# Edits to a minibinder against ribosomal protein bS20

An arginine projects from a helix of small ribosomal subunit protein bS20 from Rhodopseudomonas palustris, offering a binder both a charged tip and a long stem to lean on. Here a 64-residue minibinder is edited against the surrounding site. Every structure and binding outcome is computed rather than measured.

Target sequence: MANTTSAKKATRKIARRTIVNKSRRTQMRGAVRTVEEAIAKGDRDAAVKAMTRCEPELMQAAQRNIIHRNAASRKVSRLTQKIAKLAK

Starting binder: SPDEEEKLRRLRRGLRLLFRVLRERGLSASDVDLAEAIEFLADMIADGQEPDEDFAASVVIFSA

Computed backbone of the complex, before any changes:
């Protein structure tokens, strides 16, 4: 026998999860953008500061399966290398 | 050289995956930082890895 109450509960859970995941993607993307903008300006101090927040955001996104773990670690590595090249 | 040819084949496959993901999400190349996305794939391939669809989806998320 179909359970419409159970189907409605599942629908509400999926909708809430979709909203949370969109918010988490936006938060992670914003942290990455802040680092990338500082690098584009050549502002090493701002980039280093922004990276201290960005790296945990990328790792948390990977834990939540928003992004692939290898993609997160590689993005961290690429940003770190770009910041190091600002070296002044 | 054979190594350079293999890296180019992997990059071509990675780019096809990237554009497929863009299409599936209703995005165009102008909606992403394409230069960053290409460099990201090239770095992965330079390390000897093969891009797959899940990786390409992550790159789109970073770049959009």
């Amino acid at each position: 026998m179909a359970n419409t109450t159970s189907a409605k509960k599942a629908t509400r859970k999926i909708a809430r999860r979709t909203i949370v995941n969109k918010s988490r993607r936006t938060q992670m993307r914003g942290a990455v953008r802040t680092v990338e903008e500082a690098i584009a300006k050549g502002d090493r101090d701002a980039a280093v500061k922004a990276m201290t927040r960005c790296e945990p955001e990328l790792m948390q996104a990977a834990q939540r399966n928003i992004i692939h773990r290898n993609a997160a670690s590689r993005k961290v590595s690429r940003l770190t290398q770009k910041i190091a090249k600002l070296a002044k | 050289s054979p190594d350079e040819e293999e890296k180019l084949r992997r990059l071509r496959r990675g780019l096809r995956l990237l554009f497929r993901v863009l299409r599936e999400r209703g995005l165009s190349a102008s909606d992403v930082d394409l230069a960053e996305a290409i460099e990201f794939l090239a770095d992965m391939i330079a390390d000897g890895q093969e891009p797959d669809e899940d990786f390409a989806a992550s790159v789109v998320i970073f770049s959009a």

That arginine is the target's R74, which forms a positively charged stretch with K75, R78 and K82. Nearby, the target's M28, L58, I67 and A71 provide nonpolar surface. The binder meets the site mainly through its second and third helices. Each mutant is made from, and compared with, the best design so far, called the incumbent.

## 1. Position 40

What does F to G at position 40 do?

Prediction: The mutant scores below the incumbent. In helix 2, the binder's F40 rests against the target's A71, R74, K75 and R78. Glycine yields no reliable pose, probably because it removes that packing and loosens the helix.

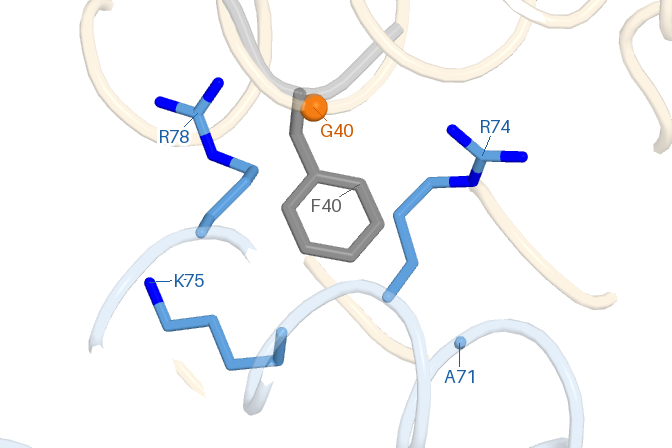
F to G at position 40 is overlaid on the earlier pose, with the old side chain gray, the new residue orange and target A71, R74, K75 and R78 blue. Dashes in these pictures mark polar contacts in a single prediction; the text follows the consensus of the predictions, so the two can differ.

## 2. Position 61

How does I to Q at position 61 fare?

Prediction: It is far less likely to bind, by the model. The binder's I61, in helix 3, lies against the target's R25 and I67. The mutant cannot be placed with confidence, which suggests that a polar amide substitutes poorly for this branched hydrocarbon.

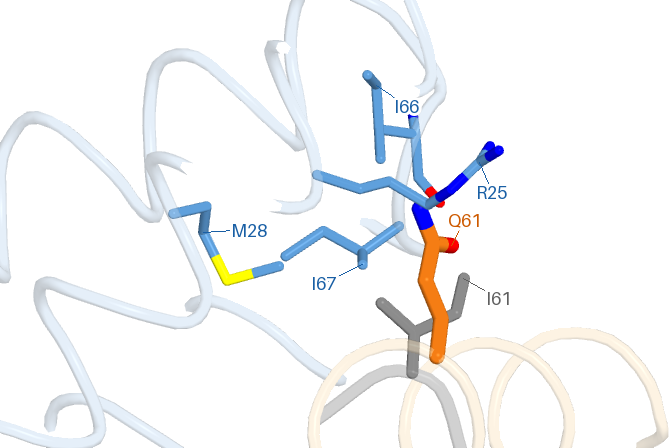
I to Q at position 61 is overlaid near target R25 and I67.

## 3. Position 39

What follows from E to D at position 39?

Prediction: The mutant comes out behind. The binder's E39, in helix 2, forms a salt bridge and a backbone hydrogen bond with the target's R78, which aspartate only grazes. The binder's F62 also loses its backbone hydrogen bond to target R29. The charge is unchanged, so shorter reach is the likely cause.

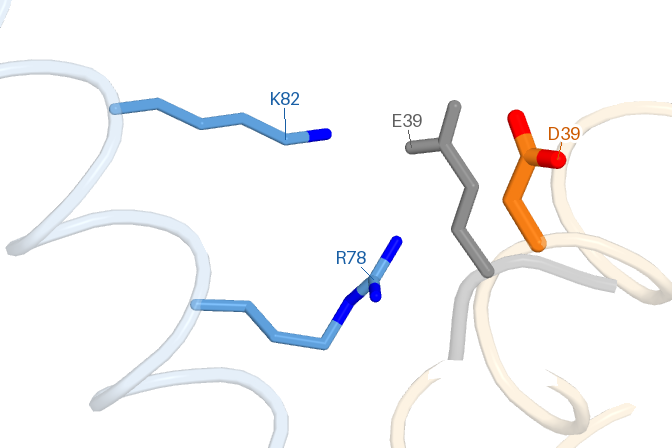
E to D at position 39 appears with target R78 and K82.

## 4. Position 43

Where does D to W at position 43 rank?

Prediction: It scores far below the incumbent. From helix 2, the binder's D43 packs and pairs its charge with the target's R78, and makes a backbone hydrogen bond to R74. Tryptophan leaves the pose uncertain, perhaps through lost charge, added bulk or both.

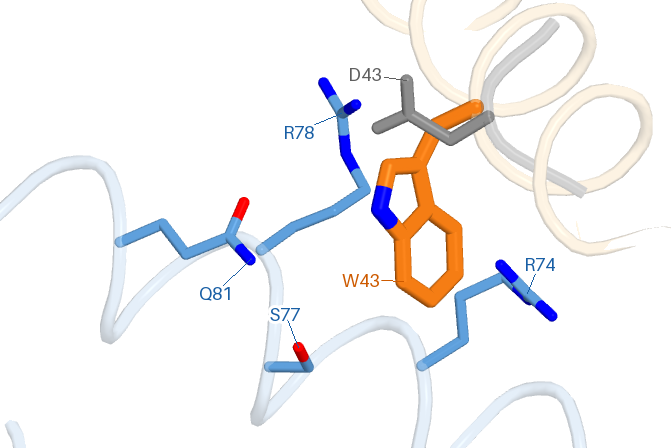
D to W at position 43 is overlaid near target R74 and R78.

## 5. Position 36

Does E to V at position 36 help or hurt?

Prediction: The mutant is expected to be a much weaker binder. The binder's E36, in helix 2, sits near the target's own E36 but forms salt bridges with target K75, R78 and K82. Valine gives no dependable pose, so those attractions appear to outweigh the repulsion.

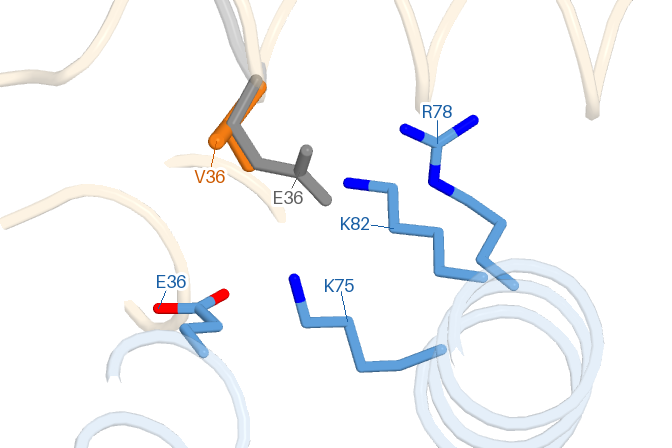
E to V at position 36 is overlaid near target E36, K75, R78 and K82.

## 6. Position 49

What does Q to E at position 49 do?

Prediction: The mutant comes out ahead and becomes the incumbent. In a binder loop, Q49 hydrogen-bonds to the target's R74, and glutamate turns that contact into a salt bridge. Adding a complementary charge with almost no change in shape probably explains the gain.

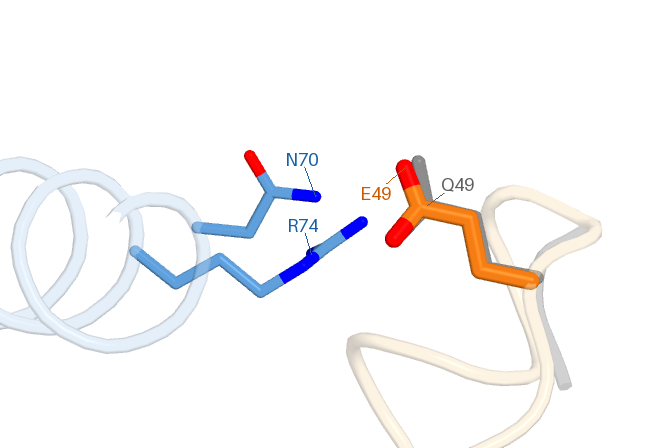
Q to E at position 49 appears with target N70 and R74.

## 7. Position 64

How does A to G at position 64 compare?

Prediction: It is less likely to bind, by the model. The binder's terminal A64 only brushes the target's R29 in the incumbent, and glycine brushes R29 and R33. These faint contacts do not explain the drop.

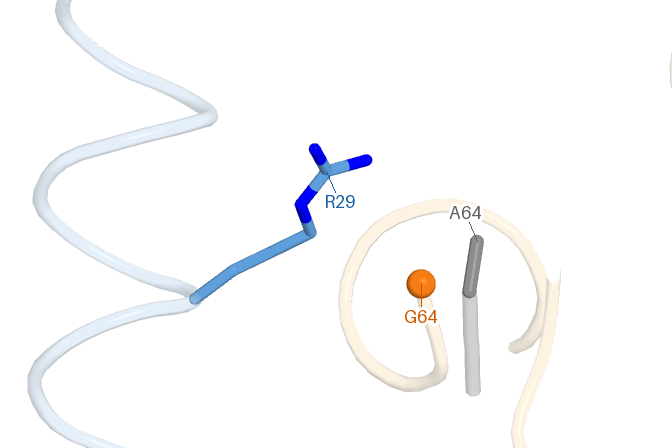
A to G at position 64 appears with target R29.

## 8. Positions 43 and 61

What happens with D to G at position 43 plus I to K at position 61?

Prediction: The pair comes out far behind. The binder's D43 bridges to the target's R78 and its I61 leans on target I67, whereas the mutant has no trustworthy pose. Glycine removes an acid and lysine brings positive charge toward a basic target, so either could be responsible.

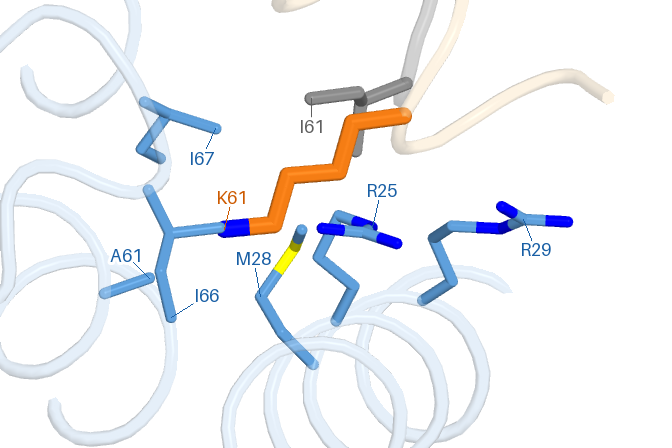
I to K at position 61 is overlaid near target R25, R29 and I67.

## 9. Positions 40 and 55

How do F to R at position 40 and F to L at position 55 fare together?

Prediction: This mutant scores far below the incumbent. The binder's F40 covers the target's A71 and its basic neighbours, while F55, in helix 3, meets target N70 and A71. No convincing pose emerges. Charge repulsion and lost ring packing are both plausible, and this mutant cannot separate them.

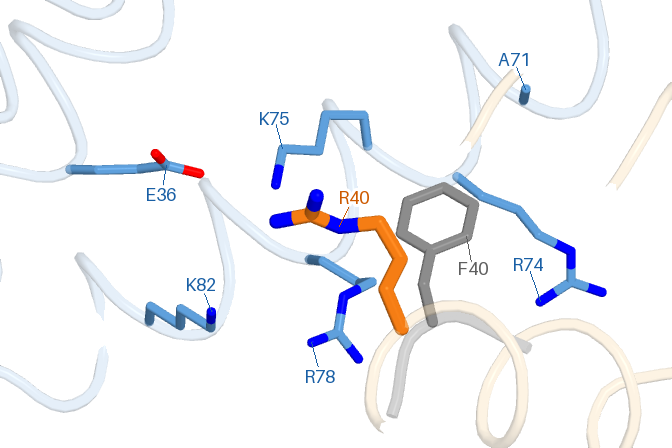
F to R at position 40 is overlaid near target A71, R74, K75 and R78.

## 10. Position 61

What follows from I to M at position 61?

Prediction: A much weaker binder is expected. The binder's I61 sits against the target's I67, and methionine leaves the placement unresolved. Since polar glutamine and nonpolar methionine both fare badly, isoleucine's branched shape may matter as well as its greasiness.

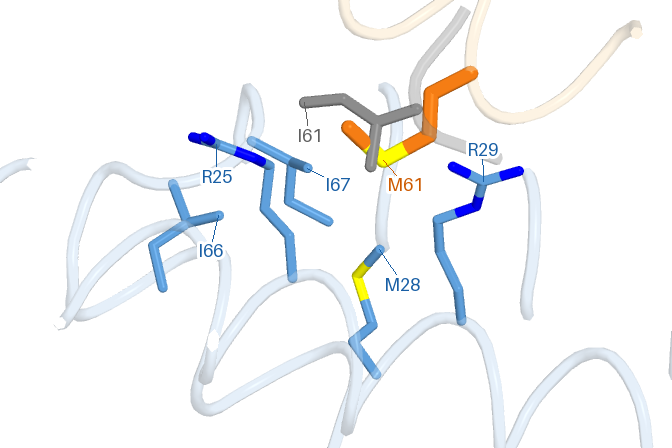
I to M at position 61 appears with target R25, M28 and I67.

## 11. Position 64

Does A to L at position 64 help or hurt?

Prediction: The mutant is far less likely to bind, by the model. The binder's A64 hardly reaches the target's R29, yet leucine gives no reliable pose. Alanine outranks both a smaller and a larger residue, for reasons the contacts leave unclear.

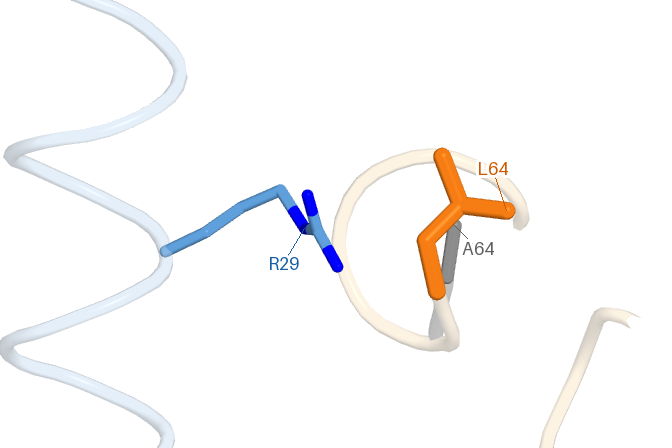
A to L at position 64 appears with target R29.

## 12. Positions 44 and 62

What happens with M to A at position 44 plus F to L at position 62?

Prediction: The mutant scores above the incumbent, and both edits carry forward. In helix 2, the binder's A44 touches the target's R74 as methionine does. In helix 3, L62 keeps phenylalanine's packing against target M28, A71 and K75, gives up L58 and I67, and makes a backbone hydrogen bond to R29.

Elsewhere, the binder's E49 trades its salt bridge with target R74 for a hydrogen bond to target N70, and the E36 residues of the two chains are no longer close. Smaller side chains may let the binder settle differently, but neither edit can take the credit alone.

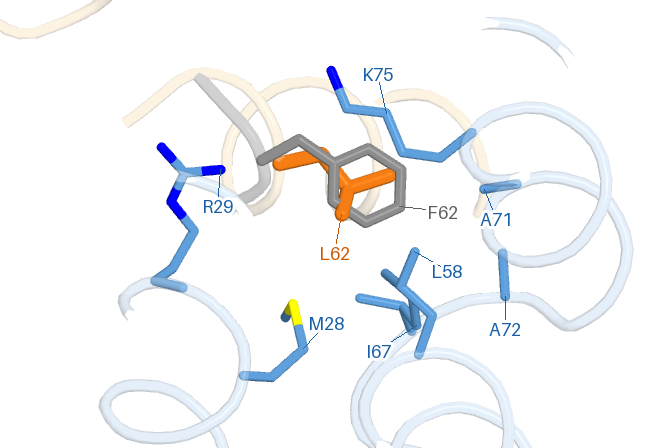
F to L at position 62 appears with target M28, R29, L58, I67, A71 and K75.

## 13. Position 55

Where does F to L at position 55 rank by itself?

Prediction: It comes out far behind. The binder's F55 spreads across the target's H68, N70 and A71, and with leucine the pose is uncertain. Leucine is also nonpolar, so the broad, flat ring is probably what suits this surface.

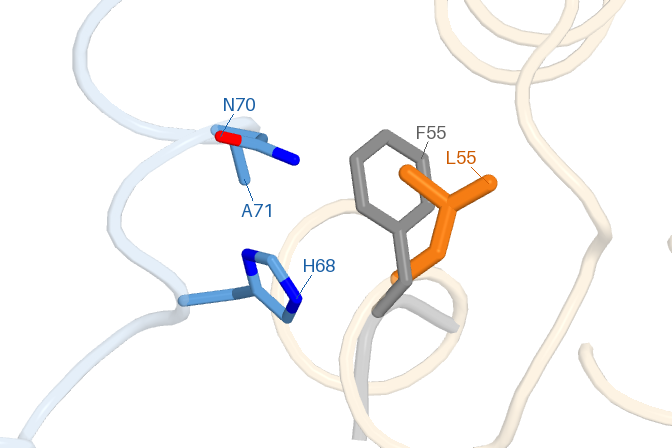
F to L at position 55 is overlaid near target H68, N70 and A71.

## 14. Positions 40 and 62

How do F to M at position 40 and L to D at position 62 fare together?

Prediction: The mutant is expected to be a far weaker binder. The binder's F40 and L62 both meet the target's A71 and K75, with L62 also reaching M28 and R29. The mutant cannot be placed reliably. Losing the ring or burying a charge against nonpolar surface could each account for this.

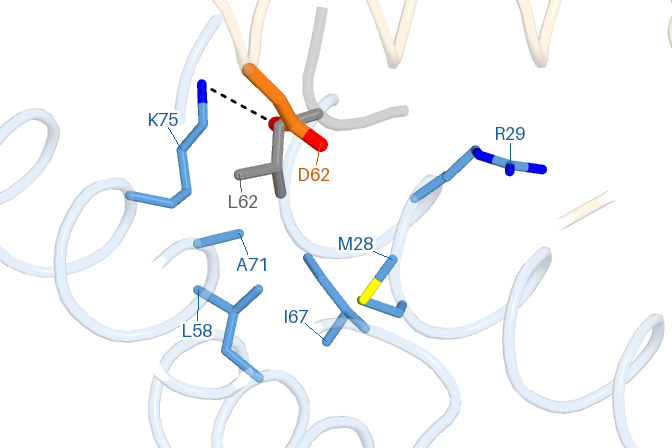
L to D at position 62 appears with target M28, I67, A71 and K75.

## 15. Position 22

How does L to M at position 22 compare?

Prediction: It is more likely to bind, by the model, and becomes the incumbent. At this position in the binder's first helix, neither residue makes lasting contact with the target. The contacts do not explain the gain, though an effect on the binder's own fold is possible.

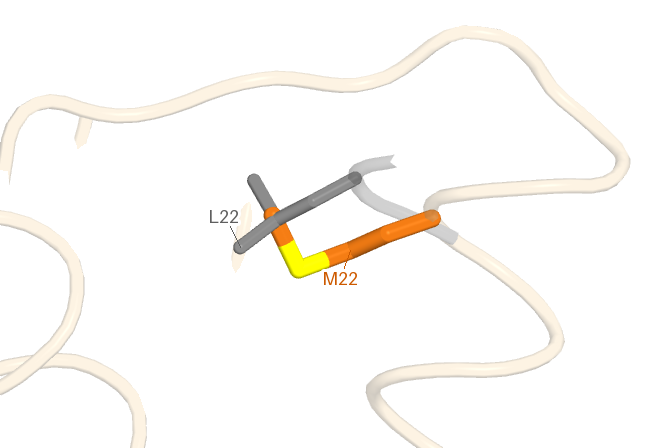
L to M at position 22 appears with no target residue close enough to draw.

## 16. Position 54

What does D to S at position 54 do?

Prediction: The mutant scores below the incumbent. Either residue, in the binder's helix 3, only skims the target's H68. The binder's E36 and E39 gain salt bridges to target K75 and R78 respectively, but L62 loses the packing against target I67 that it has in the incumbent. That loss, or the reduced negative charge, may outweigh the gains.

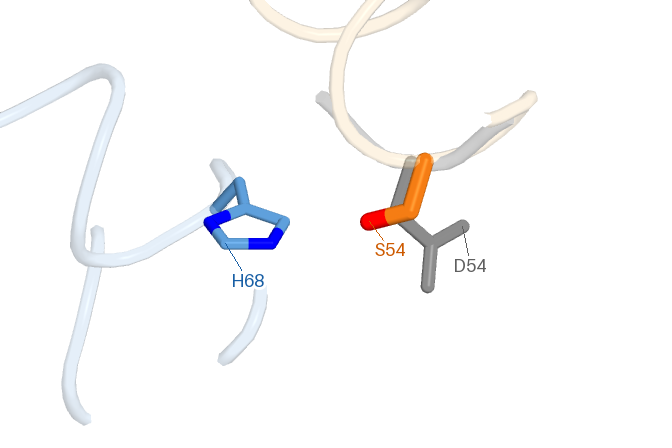
D to S at position 54 appears with target H68.

## 17. Position 47

What follows from D to P at position 47?

Prediction: The mutant comes out far behind. The binder's D47, in helix 2, forms a salt bridge with the target's R74, while proline holds no stable contact. The binder's E49 also loses its hydrogen bond to target N70. New links from binder E36, E39 and D43 to target K75, R78 and R74 do not compensate. The missing charge probably matters, and proline may also distort the helix.

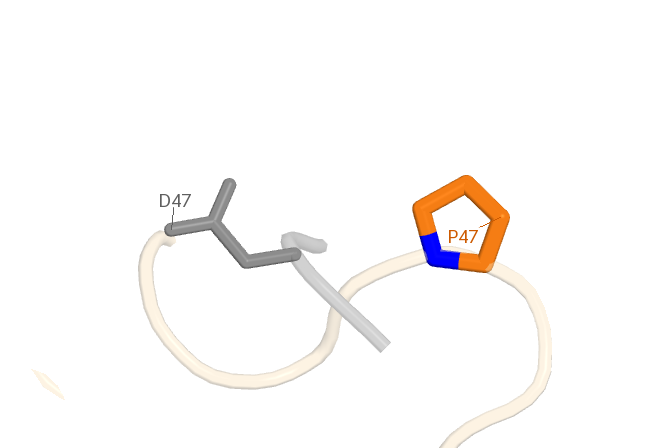
D to P at position 47 appears with the old binder laid onto the new pose and no target residue close enough to draw.

## The best design and what the target favors

Mutant 15 is the best overall and scores far above the start in the prediction. It carries L to M at position 22, M to A at position 44, Q to E at position 49 and F to L at position 62.

Final binder: SPDEEEKLRRLRRGLRLLFRVMRERGLSASDVDLAEAIEFLADAIADGEEPDEDFAASVVILSA

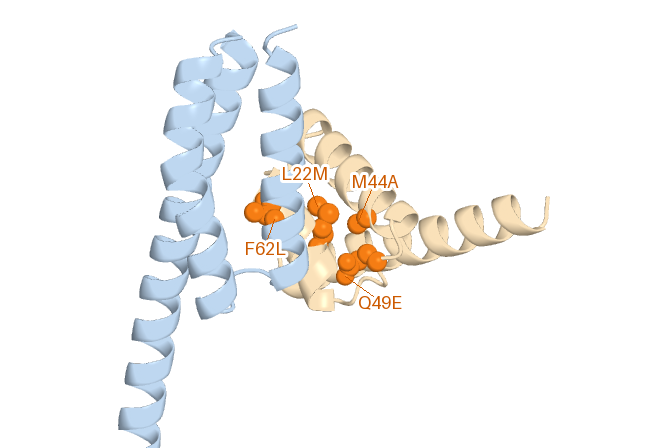
The whole final complex shows the target in pale blue and the binder in pale orange, with side chains that differ from the start as orange spheres.

The predictions favor acids facing the target's basic helix: binder E36 against R78 and K82, D43 against R78, and D47 and E49 against R74. At binder position 39, they prefer glutamate to the shorter aspartate.

They also favor closely fitted nonpolar packing. The binder's aromatic F40 and F55 flank the target's A71, its branched I61 rests on target R25, and its L62 meets target M28, I67, A71 and K75. The binder's S58, never edited, hydrogen-bonds to the backbone of target H68. Alanine is preferred at binder position 64 and methionine at 22, while A44 and L62 are supported only as a pair.

By these predictions, the changes to avoid are removing interface acids, giving up either ring, replacing I61 with an unbranched side chain, adding bulk at position 64 and putting proline at position 47.